Substitutions in a minibinder against a Chitinophaga protein

The target is a transglutaminase-like superfamily protein from Chitinophaga.

Target sequence: MKTTDLRMFTEAWIWLALARTMLLFLPFRKLAPILGKKTFPAQGEAEGLHYSKDRLRCIGTAIRRAGKRSPWRTECFEQALAGKLMLKARRMNSTVFFGVSKNMQKGNFNAHAWLQCGNHVVTGNKHLEQFTVIACFKS

Starting binder: MDAEQILEELIVLRDFVKRKAKRTNSTIAKVMAKMLDEGIEEFKKIIKRKEEGEDDGDEEKYEKKVEEYADSVLYLFLEYYMKFFPA

Here is the predicted structure of the unmutated complex.
């Protein structure tokens, strides 16, 4: 692991700790403004197309790796929130999406949150086609 | 987002929570499902009043009421998701 990767991993680890703390102590009504303004899914990709995909990929990878090494819960919402905060610290616009499983008849009862910047899914990029978007927040 | 599409999405949320409650035997999920049922029925009444012309044609007031109620139900679901059943 290179020195820049270690710094990014450590930052992500700290942001995940903060994200978990916020989720434990703040109701969603207080978290929603931090995520951004509630908006429609089709309006999310116009901004952020000029950001480096390599930079976004590094941030997402750091969050995923730090989440595996965290002693607290780091599920999809913690990772999306941590990623949102990391991007806000860098003054980069992004959108957090919330979705629910399309096929509930086979016992697939999952809700998912993911973070997107431009056309790049920074966190939670797994099987997105299985989810119906129910809300998104842009800032 | 039009009211009919919002209603369909609220029903999806309610069905999701109901199925999760049945599979996990969670009392909290069962209470949430009941609250979502009640919210959906109230939302249907708002839509029905508009379709029957009971509102005085104040489209802005109707859209605000729909959005406010939809947000209340959504935030209740997201709070539940954050606390008890993350993916």
């Amino acid at each position: 692991m290179k020195t820049t990767d270690l710094r990014m991993f450590t930052e992500a680890w700290i942001w995940l700790a903060l994200a978990r703390t916020m989720l434990l102590f703040l109701p969603f009504r207080k978290l929603a403004p931090i995520l951004g303004k509630k908006t429609f899914p089709a309006q999310g990709e116009a901004e952020g197309l000029h950001y480096s995909k390599d930079r976004l990929r590094c941030i997402g990878t750091a969050i995923r790796r730090a989440g595996k090494r965290s002693p607290w819960r780091t599920e999809c919402f913690e990772q999306a929130l941590a990623g949102k905060l990391m991007l806000k610290a860098r003054r980069m616009n992004s959108t957090v999406f919330f979705g629910v499983s399309k096929n509930m008849q086979k016992g697939n009862f999952n809700a998912h949150a993911w973070l997107q910047c431009g056309n790049h899914v920074v966190t939670g990029n797994k099987h997105l086609e299985q989810f119906t978007v129910i809300a998104c927040f842009k800032s | 987002m039009d009211a009919e599409q919002i209603l369909e999405e609220l029903i999806v949320l309610r069905d999701f929570v109901k199925r999760k409650a049945k599979r996990t035997n969670s009392t909290i999920a069962k209470v949430m499902a009941k609250m979502l049922d009640e919210g959906i029925e109230e939302f249907k009444k708002i839509i029905k009043r508009k379709e029957e012309g009971e509102d005085d044609g104040d489209e802005e007031k109707y859209e605000k009421k729909v959005e406010e109620y939809a947000d209340s139900v959504l935030y209740l679901f997201l709070e539940y998701y954050m606390k008890f059943f993350p993916a």

All structures and binding outcomes here are predictions from modeled complexes, not measurements.

1. Binder Q5 has no steady target contact, while E79 hydrogen-bonds to the backbone of target F28. Which way, if any, would Q5M with E79H move binding? Result: Neither way; predicted binding stays about level. H79 keeps the hydrogen bond and rests against target P27 and F28, while M5 finds no partner. The starting design remains the current lead.

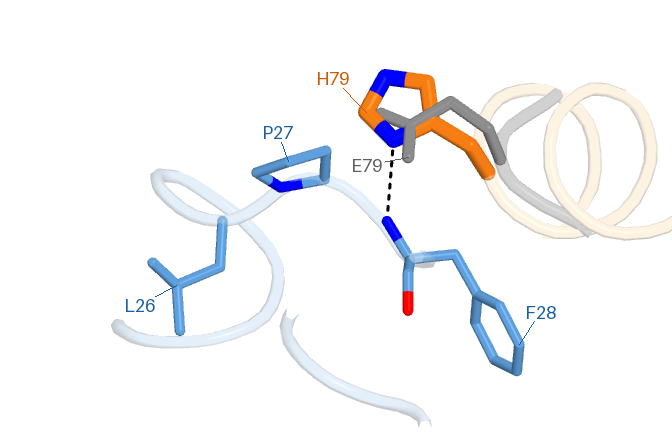
E79H near target L26, P27 and F28, with the old side chain gray, the new one orange and target residues blue. Here and below, any dashes link polar atoms that lie close in one sampled model; the text follows the consensus of the predictions, so the two can differ.

2. Binder K83, on helix 3, only grazes target R73. Could K83A weaken the interaction? Result: Unlikely; it is predicted to strengthen it greatly. The A83 backbone hydrogen-bonds to R73, and binder Y81 and M82 reach target F109 and H112, respectively. Removing a long, positive side chain beside an arginine probably lets the helix settle closer. K83A is carried forward.

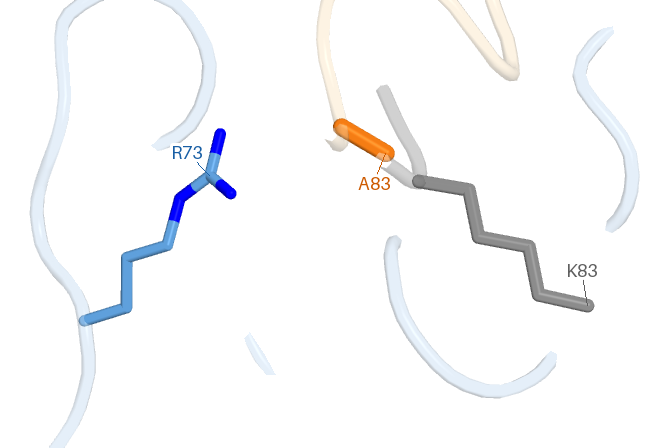
K83A beside target R73.

3. Binder F16, on helix 1, lies against target V100, M104 and F109. Is the F16S variant likely to gain or lose affinity? Result: It is predicted to lose a great deal. Serine merely brushes M104, and binder R19 and R23 leave target F109. This hydrophobic patch seems to need a large nonpolar partner.

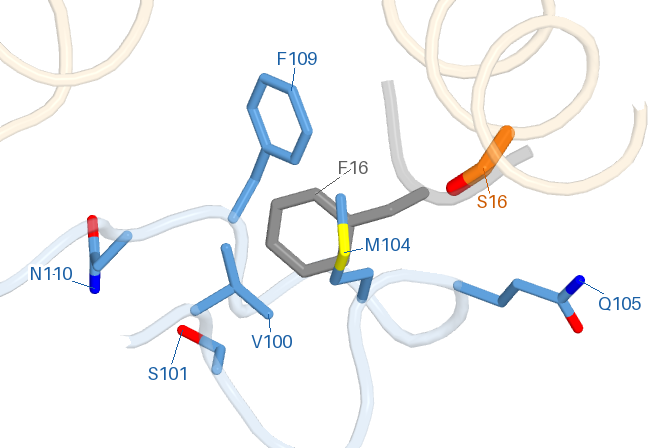
F16S near target V100, M104 and F109.

4. Binder A83 bonds through its backbone to target R73. What happens to binding with A83I? Result: Predicted binding gets much weaker. That bond survives, but binder E79 and Y81 lose their hydrogen bonds to the target backbone at F28 and F109. The branched side chain may disturb how the helix sits.

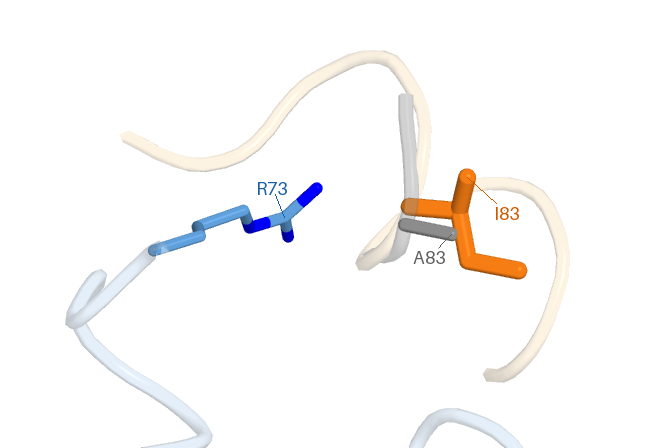
A83I beside target R73.

5. Binder F84 makes only glancing contact with target R73. Does F84L weaken binding? Result: Yes, sharply, in the prediction. Leucine grazes R73 too, but binder E79 loses its bond to target F28. The direct contacts do not explain so large a drop; the ring may support the binder's own fold.

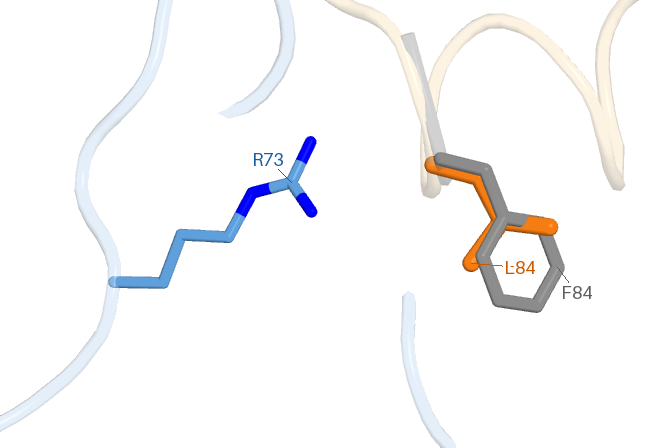
F84L beside target R73.

6. Binder L78, on helix 3, nestles against target F28 and F98. After L78N, does binding go down? Result: Yes, predicted binding falls steeply, and the model cannot place the binder reliably. A polar amide is probably a poor match for these two aromatic rings.

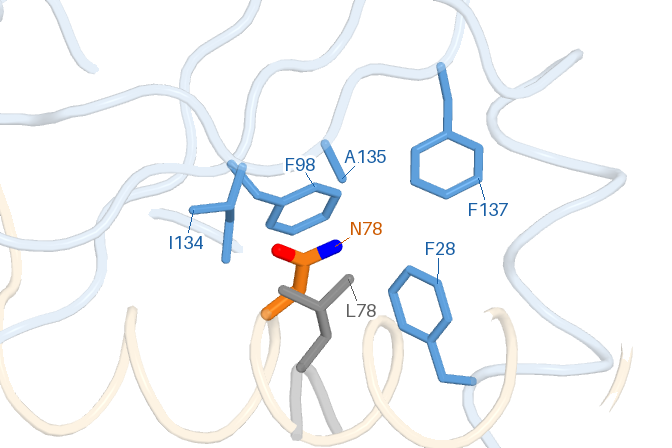
L78N overlaid on the current lead's pose, near target F28 and F98.

7. Binder E79 touches target P27 and hydrogen-bonds to the backbone of target F28. In what direction would E79I move binding? Result: Far downward in the prediction, with no dependable bound arrangement. Unlike glutamate or histidine, isoleucine has no side-chain group to make that bond, which may explain the loss.

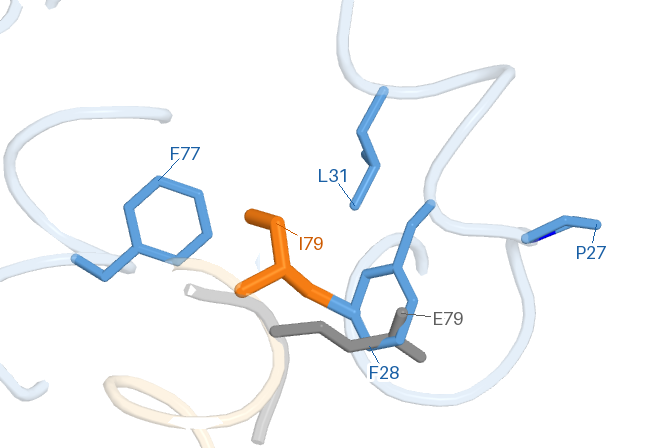
E79I near target P27 and F28.

8. Binder F77 contacts target V100 and I134, while the terminal A87 bonds to the backbone of target A111 and touches H112 and F131. Could F77K with A87R weaken the interaction? Result: Unlikely; predicted binding stays similar. K77 has no steady partner, while R87 keeps the backbone bond and meets target N110 and F131. Binder L78 gains contact with target I134 and F137, so gains may offset losses. Neither substitution is kept.

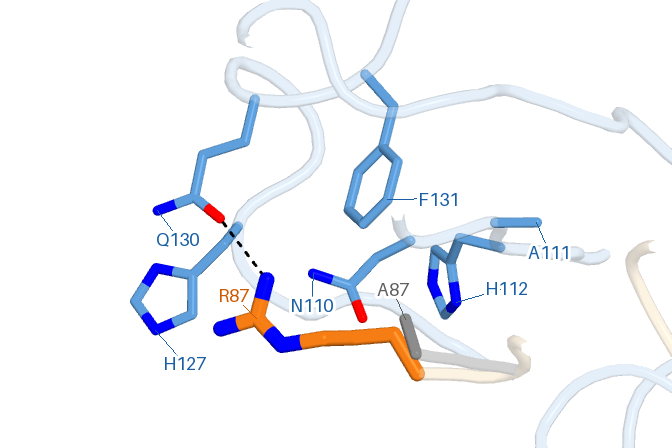
A87R near target N110, A111, H112 and F131.

9. Binder R23 rests on target F109, and E79 meets target P27 and F28. Is the variant with R23Y and E79A likely to gain or lose affinity? Result: It is expected to lose heavily, and its placement becomes uncertain. Alanine cannot make the side-chain bond to F28, but R23Y could also be responsible.

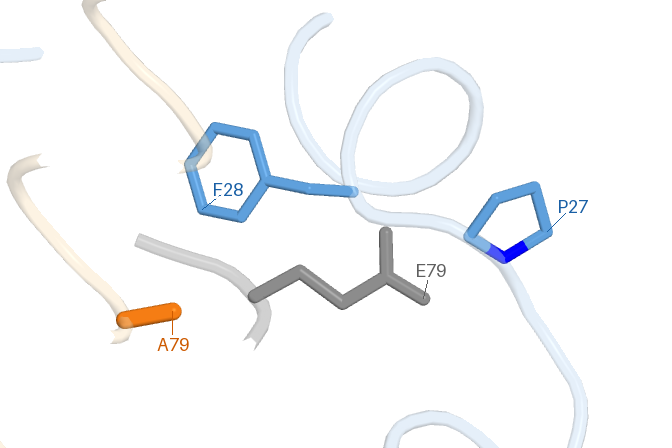
E79A overlaid on the current lead's pose, near target P27 and F28.

10. Binder R19 lies along target M104 and F109, and F85 shares a backbone hydrogen bond with target A111. What happens with R19K plus F85V? Result: Predicted binding gets much weaker, with no trustworthy pose. Lysine lacks arginine's flat stacking group, and valine could reshape the binder's tail, but their effects cannot be separated.

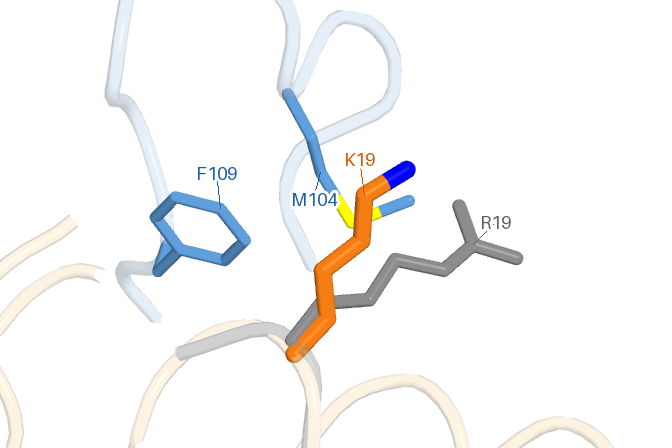
R19K overlaid on the current lead's pose, near target M104 and F109.

11. Binder L78 sits against target F28 and F98. Does L78M weaken binding? Result: Yes, the predicted loss is large, and no reliable complex emerges. Methionine is also nonpolar, so this site probably depends on leucine's branched shape as well as its hydrophobicity.

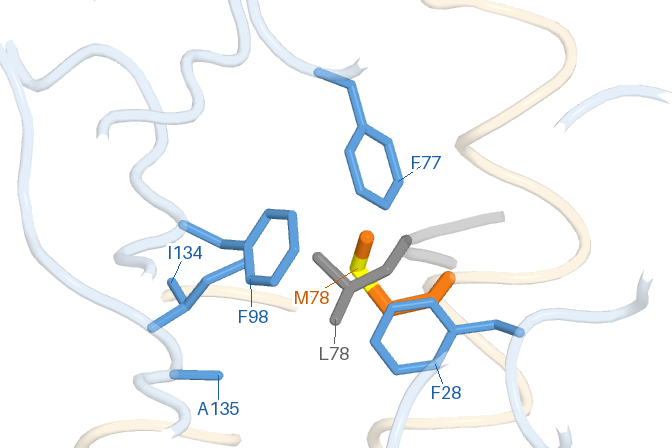
L78M near target F28, F77 and F98.

12. Binder Y81 touches target F109, N110 and A111 and hydrogen-bonds to the F109 backbone. After Y81F, does binding go down? Result: Yes, predicted binding declines. The ring keeps those neighbors and adds target V100, but the hydrogen bond goes, as does the one from binder E79 to target F28. The hydroxyl appears to help anchor the helix.

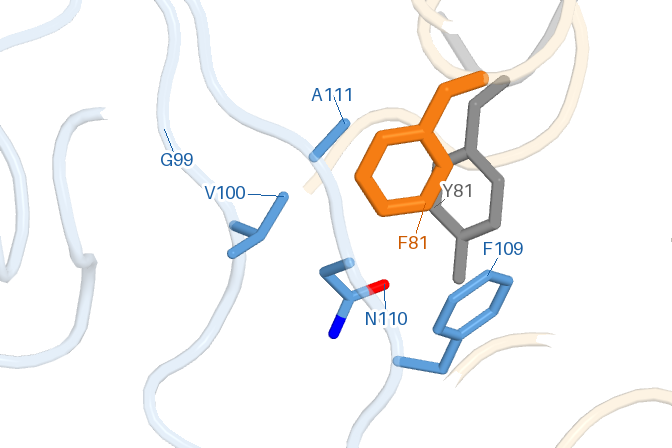
Y81F near target V100, F109, N110 and A111.

13. Binder D71, on helix 3, forms a salt bridge with target K38. Which way would D71Q move binding? Result: Downward, according to the prediction. Neutral glutamine makes no lasting contact, suggesting that the negative charge opposite this lysine matters.

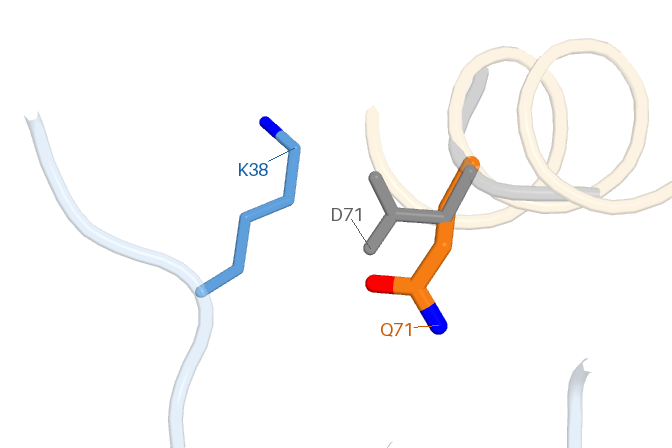
D71Q beside target K38.

14. The backbone of binder A83 hydrogen-bonds to target R73. Could A83P weaken the interaction? Result: Yes, it is predicted to weaken it severely, leaving the binder's position unresolved. Proline's rigid ring and missing backbone NH probably distort the end of helix 3.

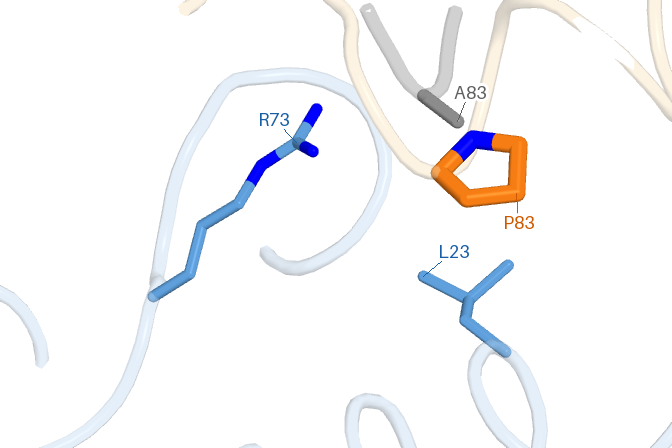
A83P near target L23 and R73.

15. Binder L78 contacts the rings of target F28 and F98. Is the L78F variant likely to gain or lose affinity? Result: A large loss is predicted. Phenylalanine reaches both rings, but the binder shifts: its F77 leaves target V100, and its R19 and Y81 lose interactions with target F109. The extra bulk seems to push the helix out of place.

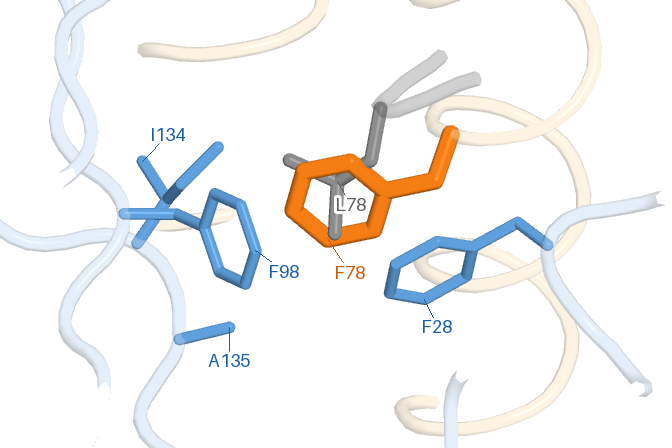
L78F near target F28, F98 and I134.

16. Binder Y75 touches target F28, R29, A32 and F137. Binder M82 meets target F77, F98, A111 and H112, and its backbone bonds to R73. What happens with Y75F plus M82F? Result: Predicted binding improves. Both phenylalanines keep the same partners, although binder F85 and A87 lose their backbone bonds to target A111. Nonpolar rings may fit these aromatic surroundings better, but neither substitution can be credited alone. Both join the current lead.

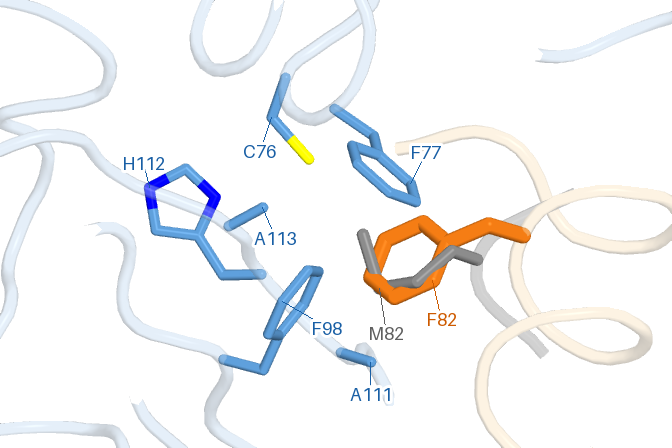
M82F among target F77, F98, A111 and H112.

17. In the current lead, binder A83 just brushes target R73. Does A83Y weaken binding? Result: Yes, the model predicts a large drop. Tyrosine reaches target L23, L26, P27, F28 and L31 and adds hydrogen bonds, yet binder F16 loses target V100 and N110. Bulk here probably unseats other parts of the interface despite the added contacts.

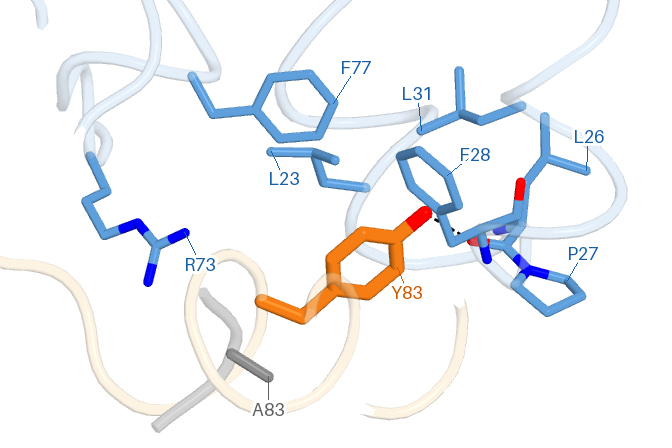
A83Y near target L23, L26, P27, F28 and L31.

18. Binder E9, on helix 1, has no steady target partner. After E9Q, does binding go down? Result: No, predicted binding goes up instead. Q9 only skims target I134, but binder F16 reaches target A111, and binder R23 and S72 gain hydrogen bonds to target Q105 and R29, respectively. Removing a charge near a nonpolar residue may help, though the link is indirect. E9Q is carried forward.

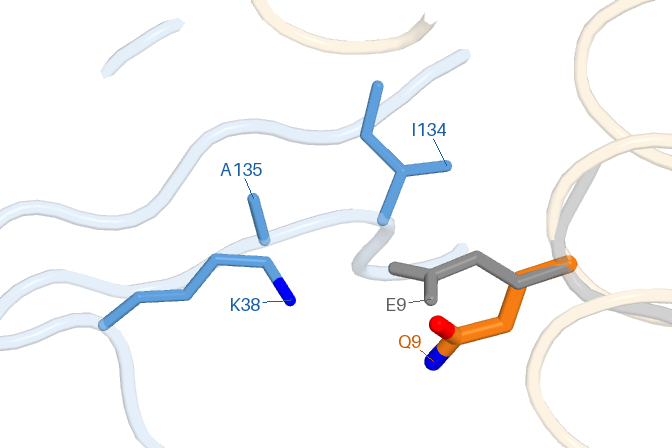
E9Q near target K38, I134 and A135.

19. Binder F16 now contacts target V100, F109, N110 and A111, while A87 lightly touches target E75, C76, N110 and A111. In what direction would F16S with A87Q move binding? Result: Downward, in the prediction. S16 touches only target M104 and F109, Q87 meets target R73 and E75, and binder R19 and R23 again leave F109. Losing the ring is the likely cause, given design 3, though A87Q is not tested alone.

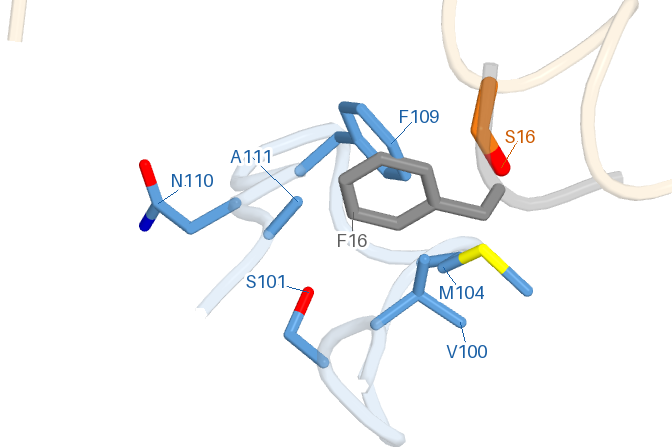
F16S near target V100, M104, F109 and A111.

The best overall is design 18, which carries E9Q, Y75F, M82F and K83A and is predicted to bind far better than the starting design.

Final binder: MDAEQILEQLIVLRDFVKRKAKRTNSTIAKVMAKMLDEGIEEFKKIIKRKEEGEDDGDEEKYEKKVEEYADSVLFLFLEYYFAFFPA

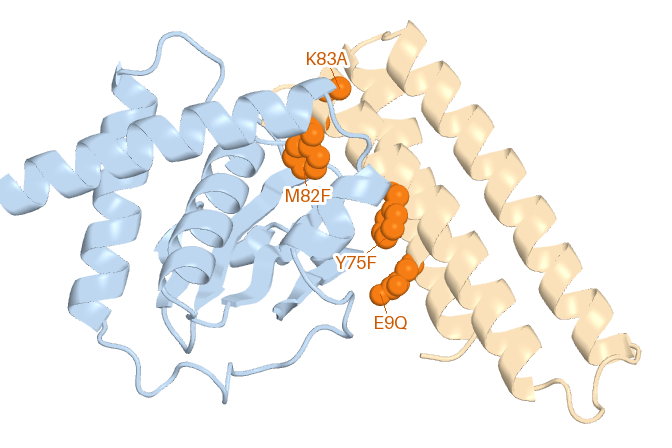
The whole final complex, with the target pale blue, the binder pale orange and side chains that differ from the start as orange spheres.

What does this target want from a binder? The predictions favor a closely fitted nonpolar face on helix 3. Binder position 78 prefers leucine against target F28 and F98, flanked by phenylalanines at 75 and 82, which are tested only together. On helix 1, a large ring at 16 covers target V100 and F109, and neutral glutamine is favored over glutamate at 9.

Around this core, the predictions favor a negative charge at binder position 71 for target K38, a hydrogen-bonding side chain at 79 for the target F28 backbone, and tyrosine at 81 beside target F109 to A111. Alanine suits 83, next to target R73, and phenylalanine is worth keeping at 84. The changes to avoid are long or bulky side chains or proline at 83, serine at 16, isoleucine at 79, and polar, more flexible or larger replacements for L78.